Target, an Xcc1710-like domain-containing protein from Pseudomonadota: MKLTDDGITGANLVHSYARGQVRVAGEVIRGSCLISRDRLVRAWRPRSIAQLTEEDFEAVLALEPEIVVLGSGADQQFPDSRLLATLMSRGIGCEVMETGAACRTYNVLVSEDRRVVAALLLEDDEES

Starting binder, a nanobody: EVQLVESGGGLVQAGGSLRLSCVASGITFIKYAMAWYRQPPGNERDWVATILRYTTFYADSVKGRFTVSRDNAKNTLYLQMNSLEPEDTATYYCWDLYSEIWGQGTLVTVSS

Modelled complex:
Amino acid sequence: MKLTDDGITGANLVHSYARGQVRVAGEVIRGSCLISRDRLVRAWRPRSIAQLTEEDFEAVLALEPEIVVLGSGADQQFPDSRLLATLMSRGIGCEVMETGAACRTYNVLVSEDRRVVAALLLEDDEES
Amino acid sequence: EVQLVESGGGLVQAGGSLRLSCVASGITFIKYAMAWYRQPPGNERDWVATILRYTTFYADSVKGRFTVSRDNAKNTLYLQMNSLEPEDTATYYCWDLYSEIWGQGTLVTVSS
């Protein structure tokens, strides 16, 4: 995948991912967030897969994705299947993976001009 | 260690079909996105198709003619290429998003 200028200008790209934070659009976000081509939601409520509710997905739906890439934290963890079914019933794809992989997948998809939302769960910083 | 080996390339006439394979070792496909890219002679590597766990995406130039699929039990990624055109002539590479590893490539030549 080329990460340079193949048809996407000005899109939010994730520049780095580390435990508890992500760097996007020149800023560091230290909590769960939603990222799309032109939007950042810096304070997404859930901090783990176990905390996800249907209400949390309302913020995701407001970004009008064709596909959601859910970063579940340091390890892949699937949410309640009813939550995934809600997205799928609306014709929205949902892919679940560890948050680092989600960042890379998001960058690929947004660079392919897809309406993708990265829904990133970032674990709390245990040491600070 | 992750390795990707492509195969199935060759010479085919326009309108023909080929199926490419990419065998992976050292990873579990179920967790990762994989993609096909191609590099036409003398040009840069272009994206062809991406496969996720549930979703696939295609470049407009191949949509409807190419199908990407995977067999996770065999750790194998496939690209079925139908209705081939001379413009599809390229070295085709598979790519693993998680490891960021490329295969060595397999050459496809489409003659008119």

The site spans a helical face of the target (A101, R104, T105, V108, L109, E112), strand residues including I67 and E95, and loop residues such as F78 and R114. The binder's CDR2 lies along the strands, while CDR3 meets the helix. Numbering is sequential along each chain, not by an antibody scheme. All structures and binding effects here come from computation, not measurement. The starting binder is the first lead.

## Step 1: T50R and R53L

In CDR2, T50 hydrogen-bonds to target E112, while R53 rests on target F78 and makes a backbone hydrogen bond to target E95. All told, the T50R/R53L variant is predicted to bind about as well as the start, which remains the current lead. R50 forms a salt bridge with E112; L53 keeps the backbone bond but loses F78. A gain and a loss may cancel.

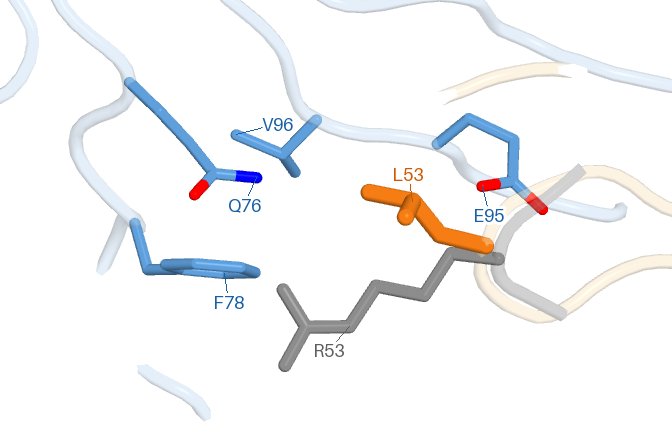
R53L near target F78 and E95, with the old side chain gray, the new one orange and target residues blue. In every panel, a dashed line is a polar contact in that particular model; some don't hold up in repeat predictions, and the text doesn't count them.

## Step 2: F57M

F57, also in CDR2, packs against target I67, L109 and R114. The F57M variant loses predicted affinity and is dropped. It has no reliable pose, but a flexible methionine plausibly covers this largely nonpolar patch less well than a ring.

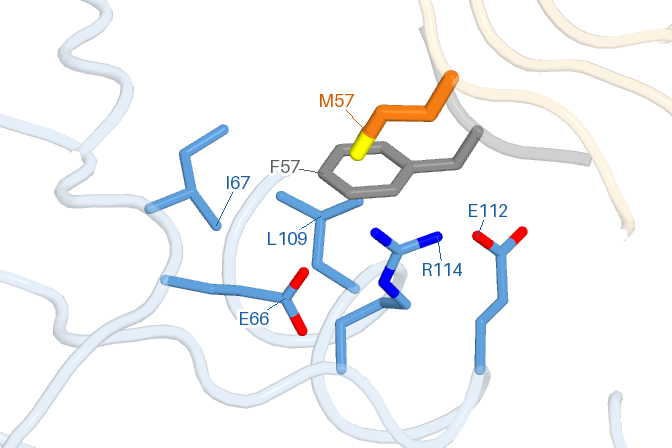
F57M beside target I67, L109 and R114.

## Step 3: L52R

CDR2's L52 sits against target E95 and T105. L52R weakens modelled binding, so leucine stays. No convincing complex emerges; despite the nearby glutamate, the space may be too confined for a long, charged side chain.

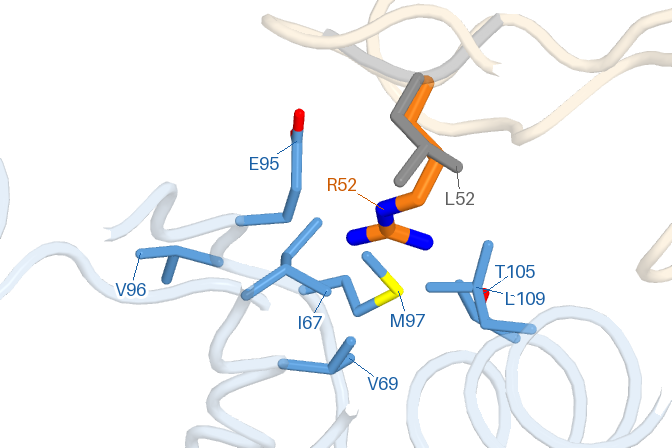
L52R overlaid on the earlier pose, near target E95 and T105.

## Step 4: F57Y

F57Y adds a hydroxyl to the ring that lies on target I67, L109 and R114. The variant is expected to bind more weakly and is set aside. Its placement is uncertain, but the patch may have no room or partner for a polar tip.

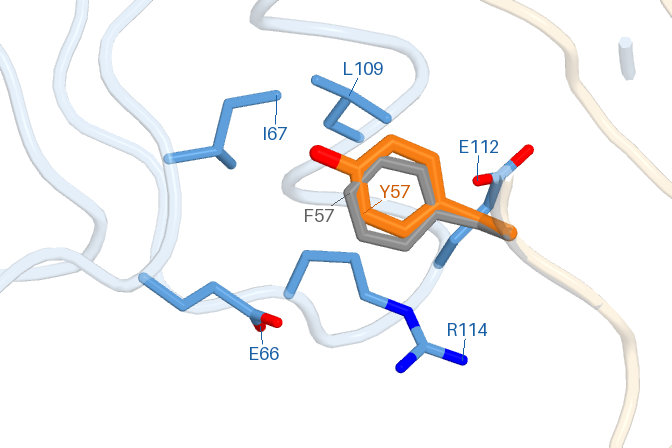
F57Y overlaid on the earlier pose, near target I67, L109 and R114.

## Step 5: L52H

Histidine replaces the leucine touching target E95 and T105. Predicted affinity falls with L52H, and the lead stands. Without a dependable pose, we can only infer that a polar ring fits worse than leucine's branched hydrocarbon.

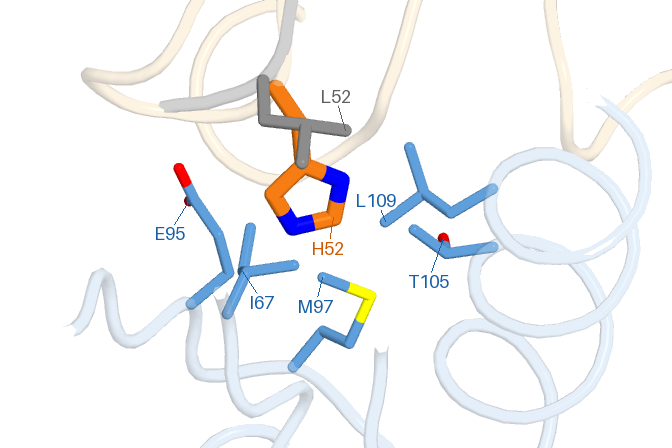
L52H overlaid on the earlier pose, near target E95 and T105.

## Step 6: E100D

In CDR3, E100 packs against target R104. E100D greatly strengthens predicted binding and becomes the current lead.

D100 still touches R104, and the contact changes lie elsewhere. Binder Y98 gains a hydrogen bond to target Q76 and packing on target M97, framework W47 reaches target V108, and binder L97 leaves target T105 and V108. The shorter acid may let CDR3 settle differently while keeping a negative charge beside the arginine.

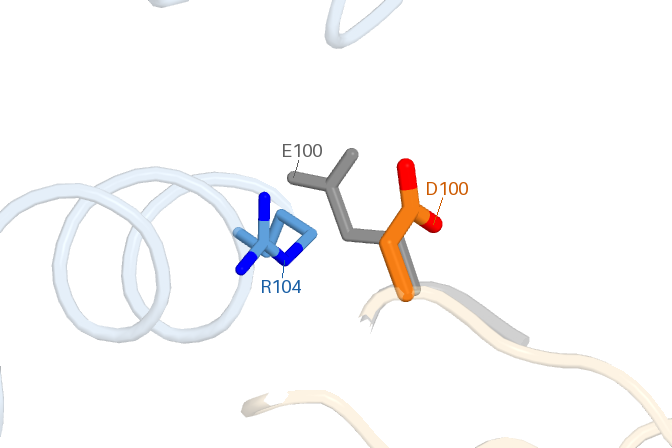
E100D beside target R104, with the old binder overlaid on the new pose.

## Step 7: F57P

Proline replaces the ring covering target I67, L109 and R114. The F57P variant is computed to bind more weakly and is not kept. P57 retains L109 and R114 but loses I67. Binder T55 also loses its hydrogen bonds to target E95, while binder Y54 picks up target M88 and C94. Proline probably both underfills the patch and distorts CDR2.

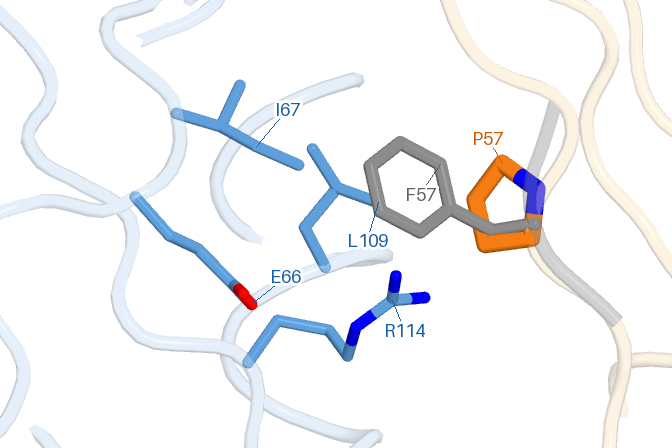
F57P beside target I67, L109 and R114.

## Step 8: L97I

CDR3's L97 packs on target R104 and hydrogen-bonds to it through the backbone. The L97I variant keeps roughly the same predicted affinity, so the lead is unchanged. Isoleucine preserves both interactions, as suits a side chain of similar size and chemistry.

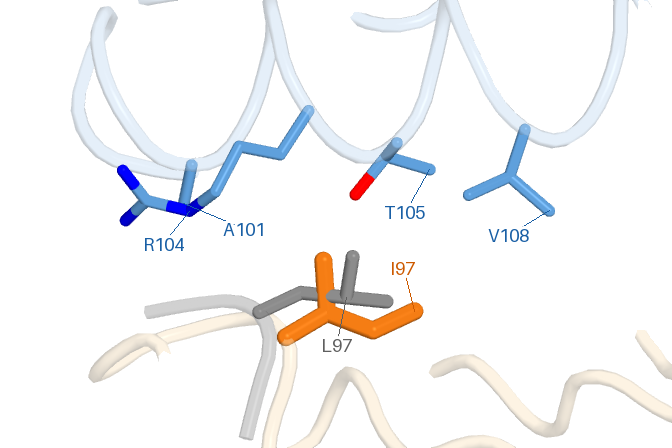
L97I beside target R104, T105 and V108.

## Step 9: L52Y and F57L

These mutations alter L52, on target E95 and T105, and F57, on target I67, L109 and R114. Together they sharply weaken modelled binding and are discarded. No trustworthy pose results. Tyrosine may crowd one spot while leucine underfills the other, but their effects cannot be separated.

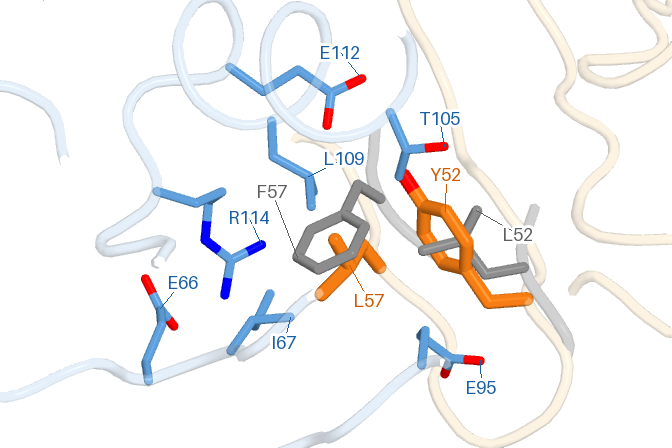
L52Y and F57L near target I67, E95, T105 and L109.

## Step 10: L97S and S99G

In CDR3, L97 packs on target R104, which S99 only grazes. The L97S/S99G variant is predicted to bind more weakly and is dropped. S97 keeps the backbone bond to R104 but packs on target A101 instead, and G99 makes no lasting contact. Binder Y98 loses target Q76, M97 and A101, while binder Y32 moves in. Two smaller residues may leave the loop less well supported.

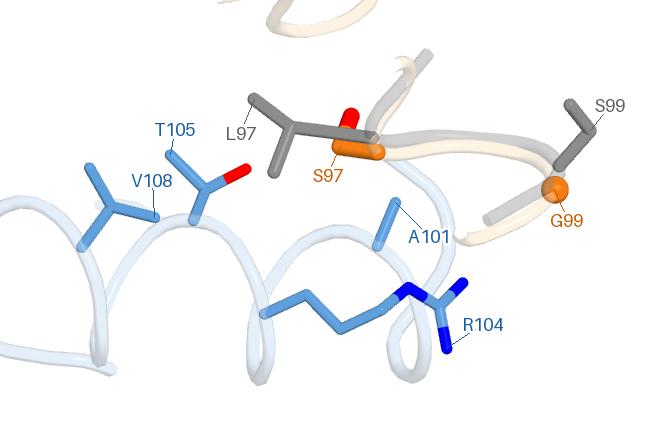
L97S and S99G near target A101 and R104.

## Step 11: L52N

L52N puts an amide of similar size where leucine meets target E95 and T105. Predicted affinity drops steeply, and leucine is retained. The pose is unresolved, but the result suggests that nonpolar character matters here as well as size.

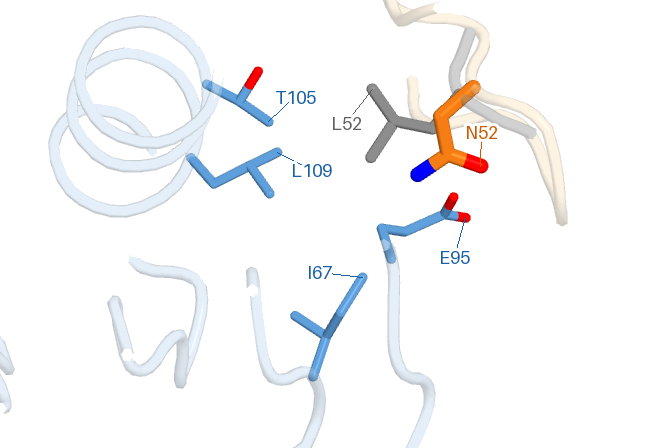
L52N overlaid on the earlier pose, near target E95 and T105.

## Step 12: Y98W

CDR3's Y98 hydrogen-bonds to target Q76 and the V96 backbone, packs on target M97, E98 and A101, and bonds through its backbone to target R104. Y98W leaves computed binding essentially unchanged and is not adopted. Tryptophan keeps the packing and the R104 bond, and its side chain now hydrogen-bonds to E98 instead. The larger ring seems to offer an even trade.

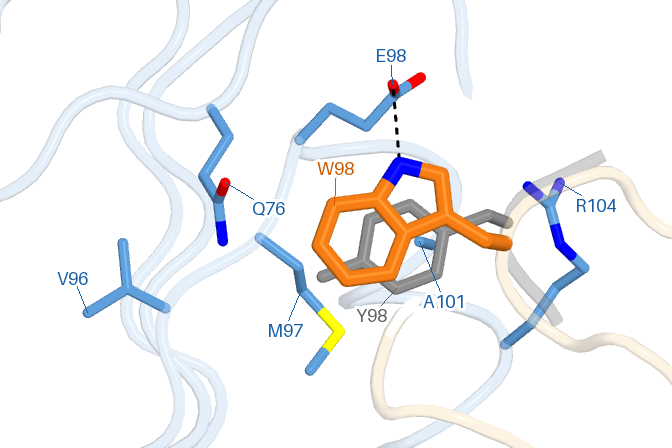
Y98W among target Q76, M97, E98 and A101.

## Step 13: L97P

Proline replaces the leucine whose side chain and backbone both engage target R104. The L97P variant is expected to bind far more weakly and is discarded. No credible pose is found. Proline restricts the backbone and lacks an amide hydrogen, which could disrupt the loop's hold on R104.

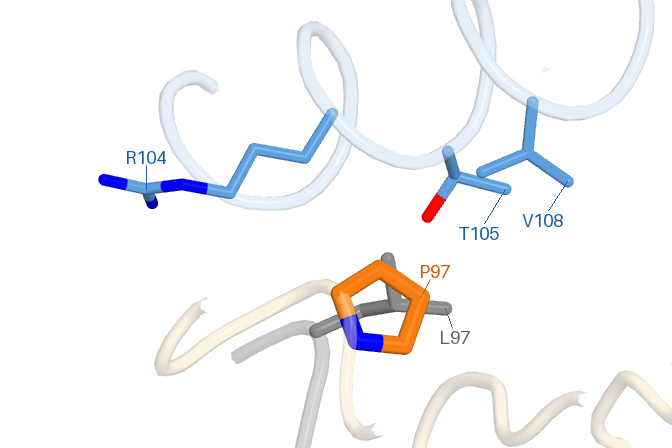
L97P near target R104, T105 and V108.

## Step 14: L97E

L97E places an acid at the same contact with target R104. The variant loses much of its predicted affinity, so the lead stands. E97 packs on target R104, T105 and V108 and hydrogen-bonds to T105, but the backbone bond to R104 is gone, and binder Y98 loses target Q76, M97 and A101. New contacts apparently fail to repay the lost bond and the cost of partly burying a charge.

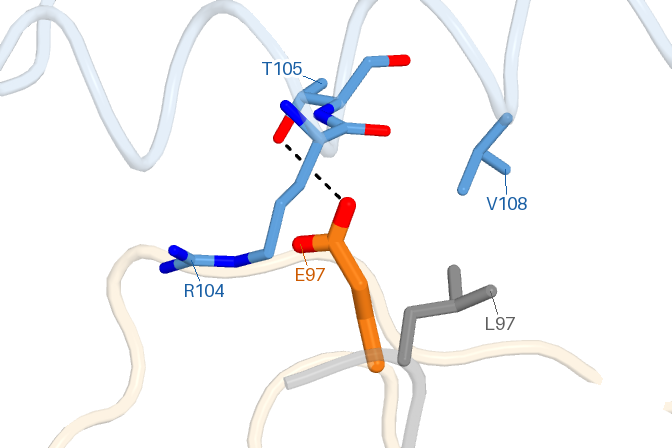
L97E near target R104, T105 and V108, with the old binder overlaid on the new pose.

## Step 15: F57Q and Y58H

F57 covers target I67, L109 and R114, and its neighbour Y58 makes a backbone hydrogen bond to R114. F57Q with Y58H greatly weakens modelled binding, and neither is kept. The pose is uncertain. Losing phenylalanine is a plausible cause, given the earlier steps, though Y58H may contribute.

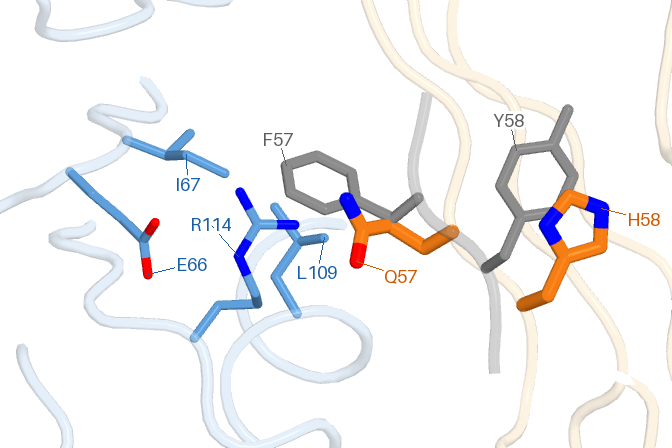
F57Q and Y58H near target I67, L109 and R114.

## Step 16: T56I

T56 in CDR2 makes no consistent contact with the target. The T56I variant is predicted to bind more strongly and becomes the current lead. I56 makes no consistent contact either, so the interface does not explain the gain; isoleucine might steady CDR2's own shape.

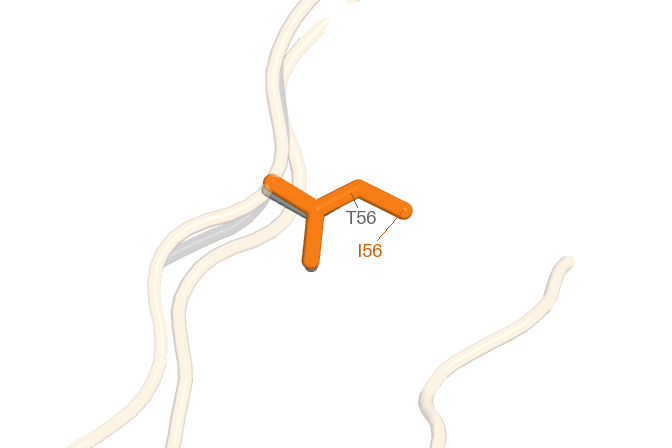
T56I, with no target residue close enough to draw.

## Step 17: R53G and Y58L

R53 rests on target F78, and the backbones of R53 and Y58 bond to target E95 and R114, respectively. The R53G/Y58L variant suffers a large loss of predicted affinity and is dropped. It has no well-defined pose. Glycine may loosen the backbone pairing with E95, but either mutation could be responsible.

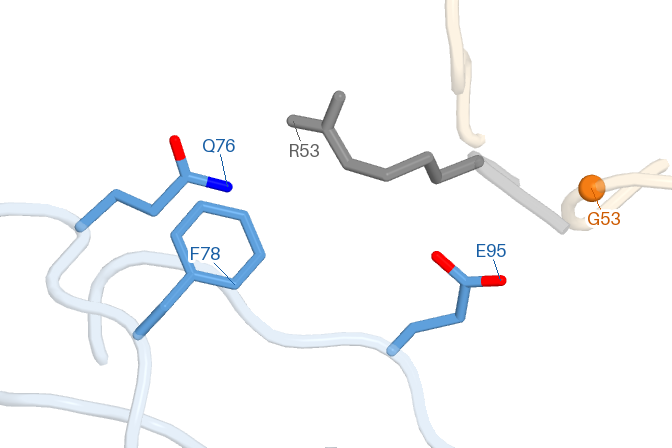
R53G near target F78 and E95.

## Step 18: T55H and Y98D

CDR2's T55 packs on target I67 and hydrogen-bonds to target E95 through backbone and side chain. CDR3's Y98 contacts target Q76, M97, E98, A101 and R104. T55H with Y98D greatly strengthens computed binding, giving a new current lead.

H55 keeps threonine's interactions and adds packing on target G93 and E95. D98 retains only the backbone bond to R104, while binder W95 gains packing on that arginine. Histidine may fill the strand surface better, and aspartate may complement R104's charge, but neither is tested alone.

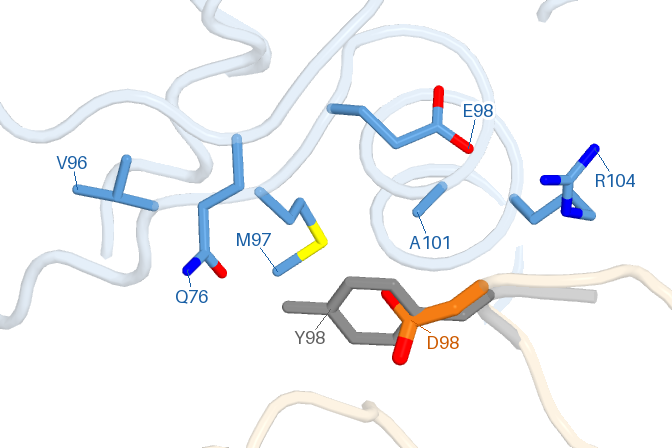
Y98D near target Q76, M97, E98 and R104.

## Step 19: L52K and Y54F

L52 packs on target E95 and T105, while Y54 packs on E95 and bonds to it through the backbone. The L52K/Y54F variant is predicted to bind far more weakly and is not kept. The binder adopts a different pose, with K52 on target V108 and F54 just brushing target L3. Lysine may disrupt the leucine's snug fit, although Y54F is not isolated.

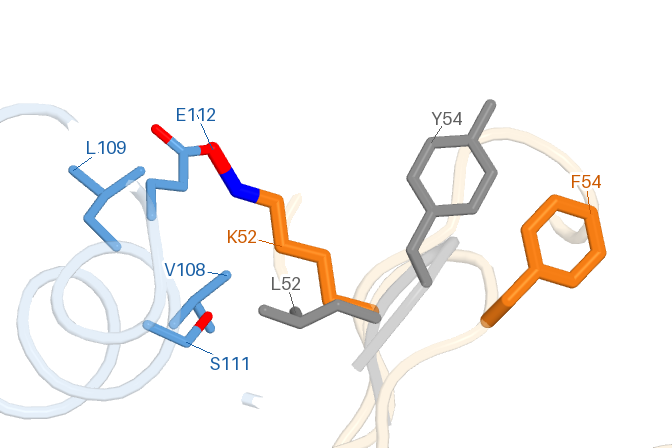
L52K and Y54F near target V108, L109 and E112, with the old binder overlaid on the new pose.

## The resulting design

The best design comes from step 18 and carries T55H, T56I, Y98D and E100D. It is predicted to bind far more strongly than the start, with a confidently modelled interface.

Its sequence: EVQLVESGGGLVQAGGSLRLSCVASGITFIKYAMAWYRQPPGNERDWVATILRYHIFYADSVKGRFTVSRDNAKNTLYLQMNSLEPEDTATYYCWDLDSDIWGQGTLVTVSS

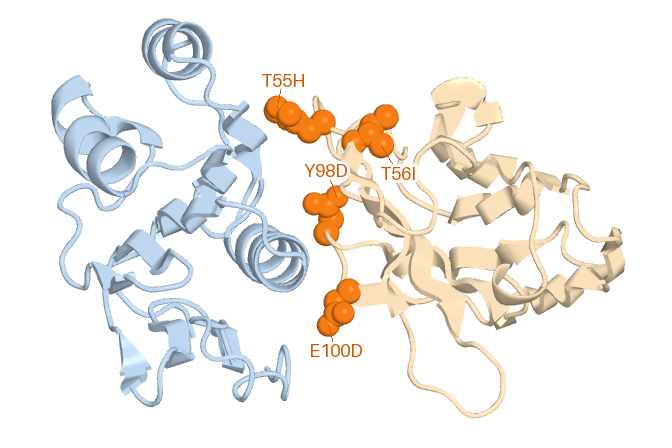
The whole complex, with the target pale blue, the binder pale orange and the mutated side chains as orange spheres.

## What this target wants

Along the target's strands, the predictions favor a CDR2 that hydrogen-bonds to E95 through the backbones of binder residues 53 to 55. They favor leucine at 52 and phenylalanine at 57, since every variant replacing either fares worse. Isoleucine helps at 56 without a steady contact.

On the helix, they favor a CDR3 gathered around target R104: leucine or isoleucine at binder position 97, backbone bonds from 97 and 98, and aspartate rather than glutamate at 100. Binder W47 and W95 cover target V108. An aromatic ring at 98 appears dispensable, as aspartate there is favored in combination with histidine at 55.

The changes to avoid, by these predictions, are polar or bulky residues at 52, even a conservative swap at 57, proline or glutamate at 97, and changes that disturb the backbone bonds to target E95 and R104.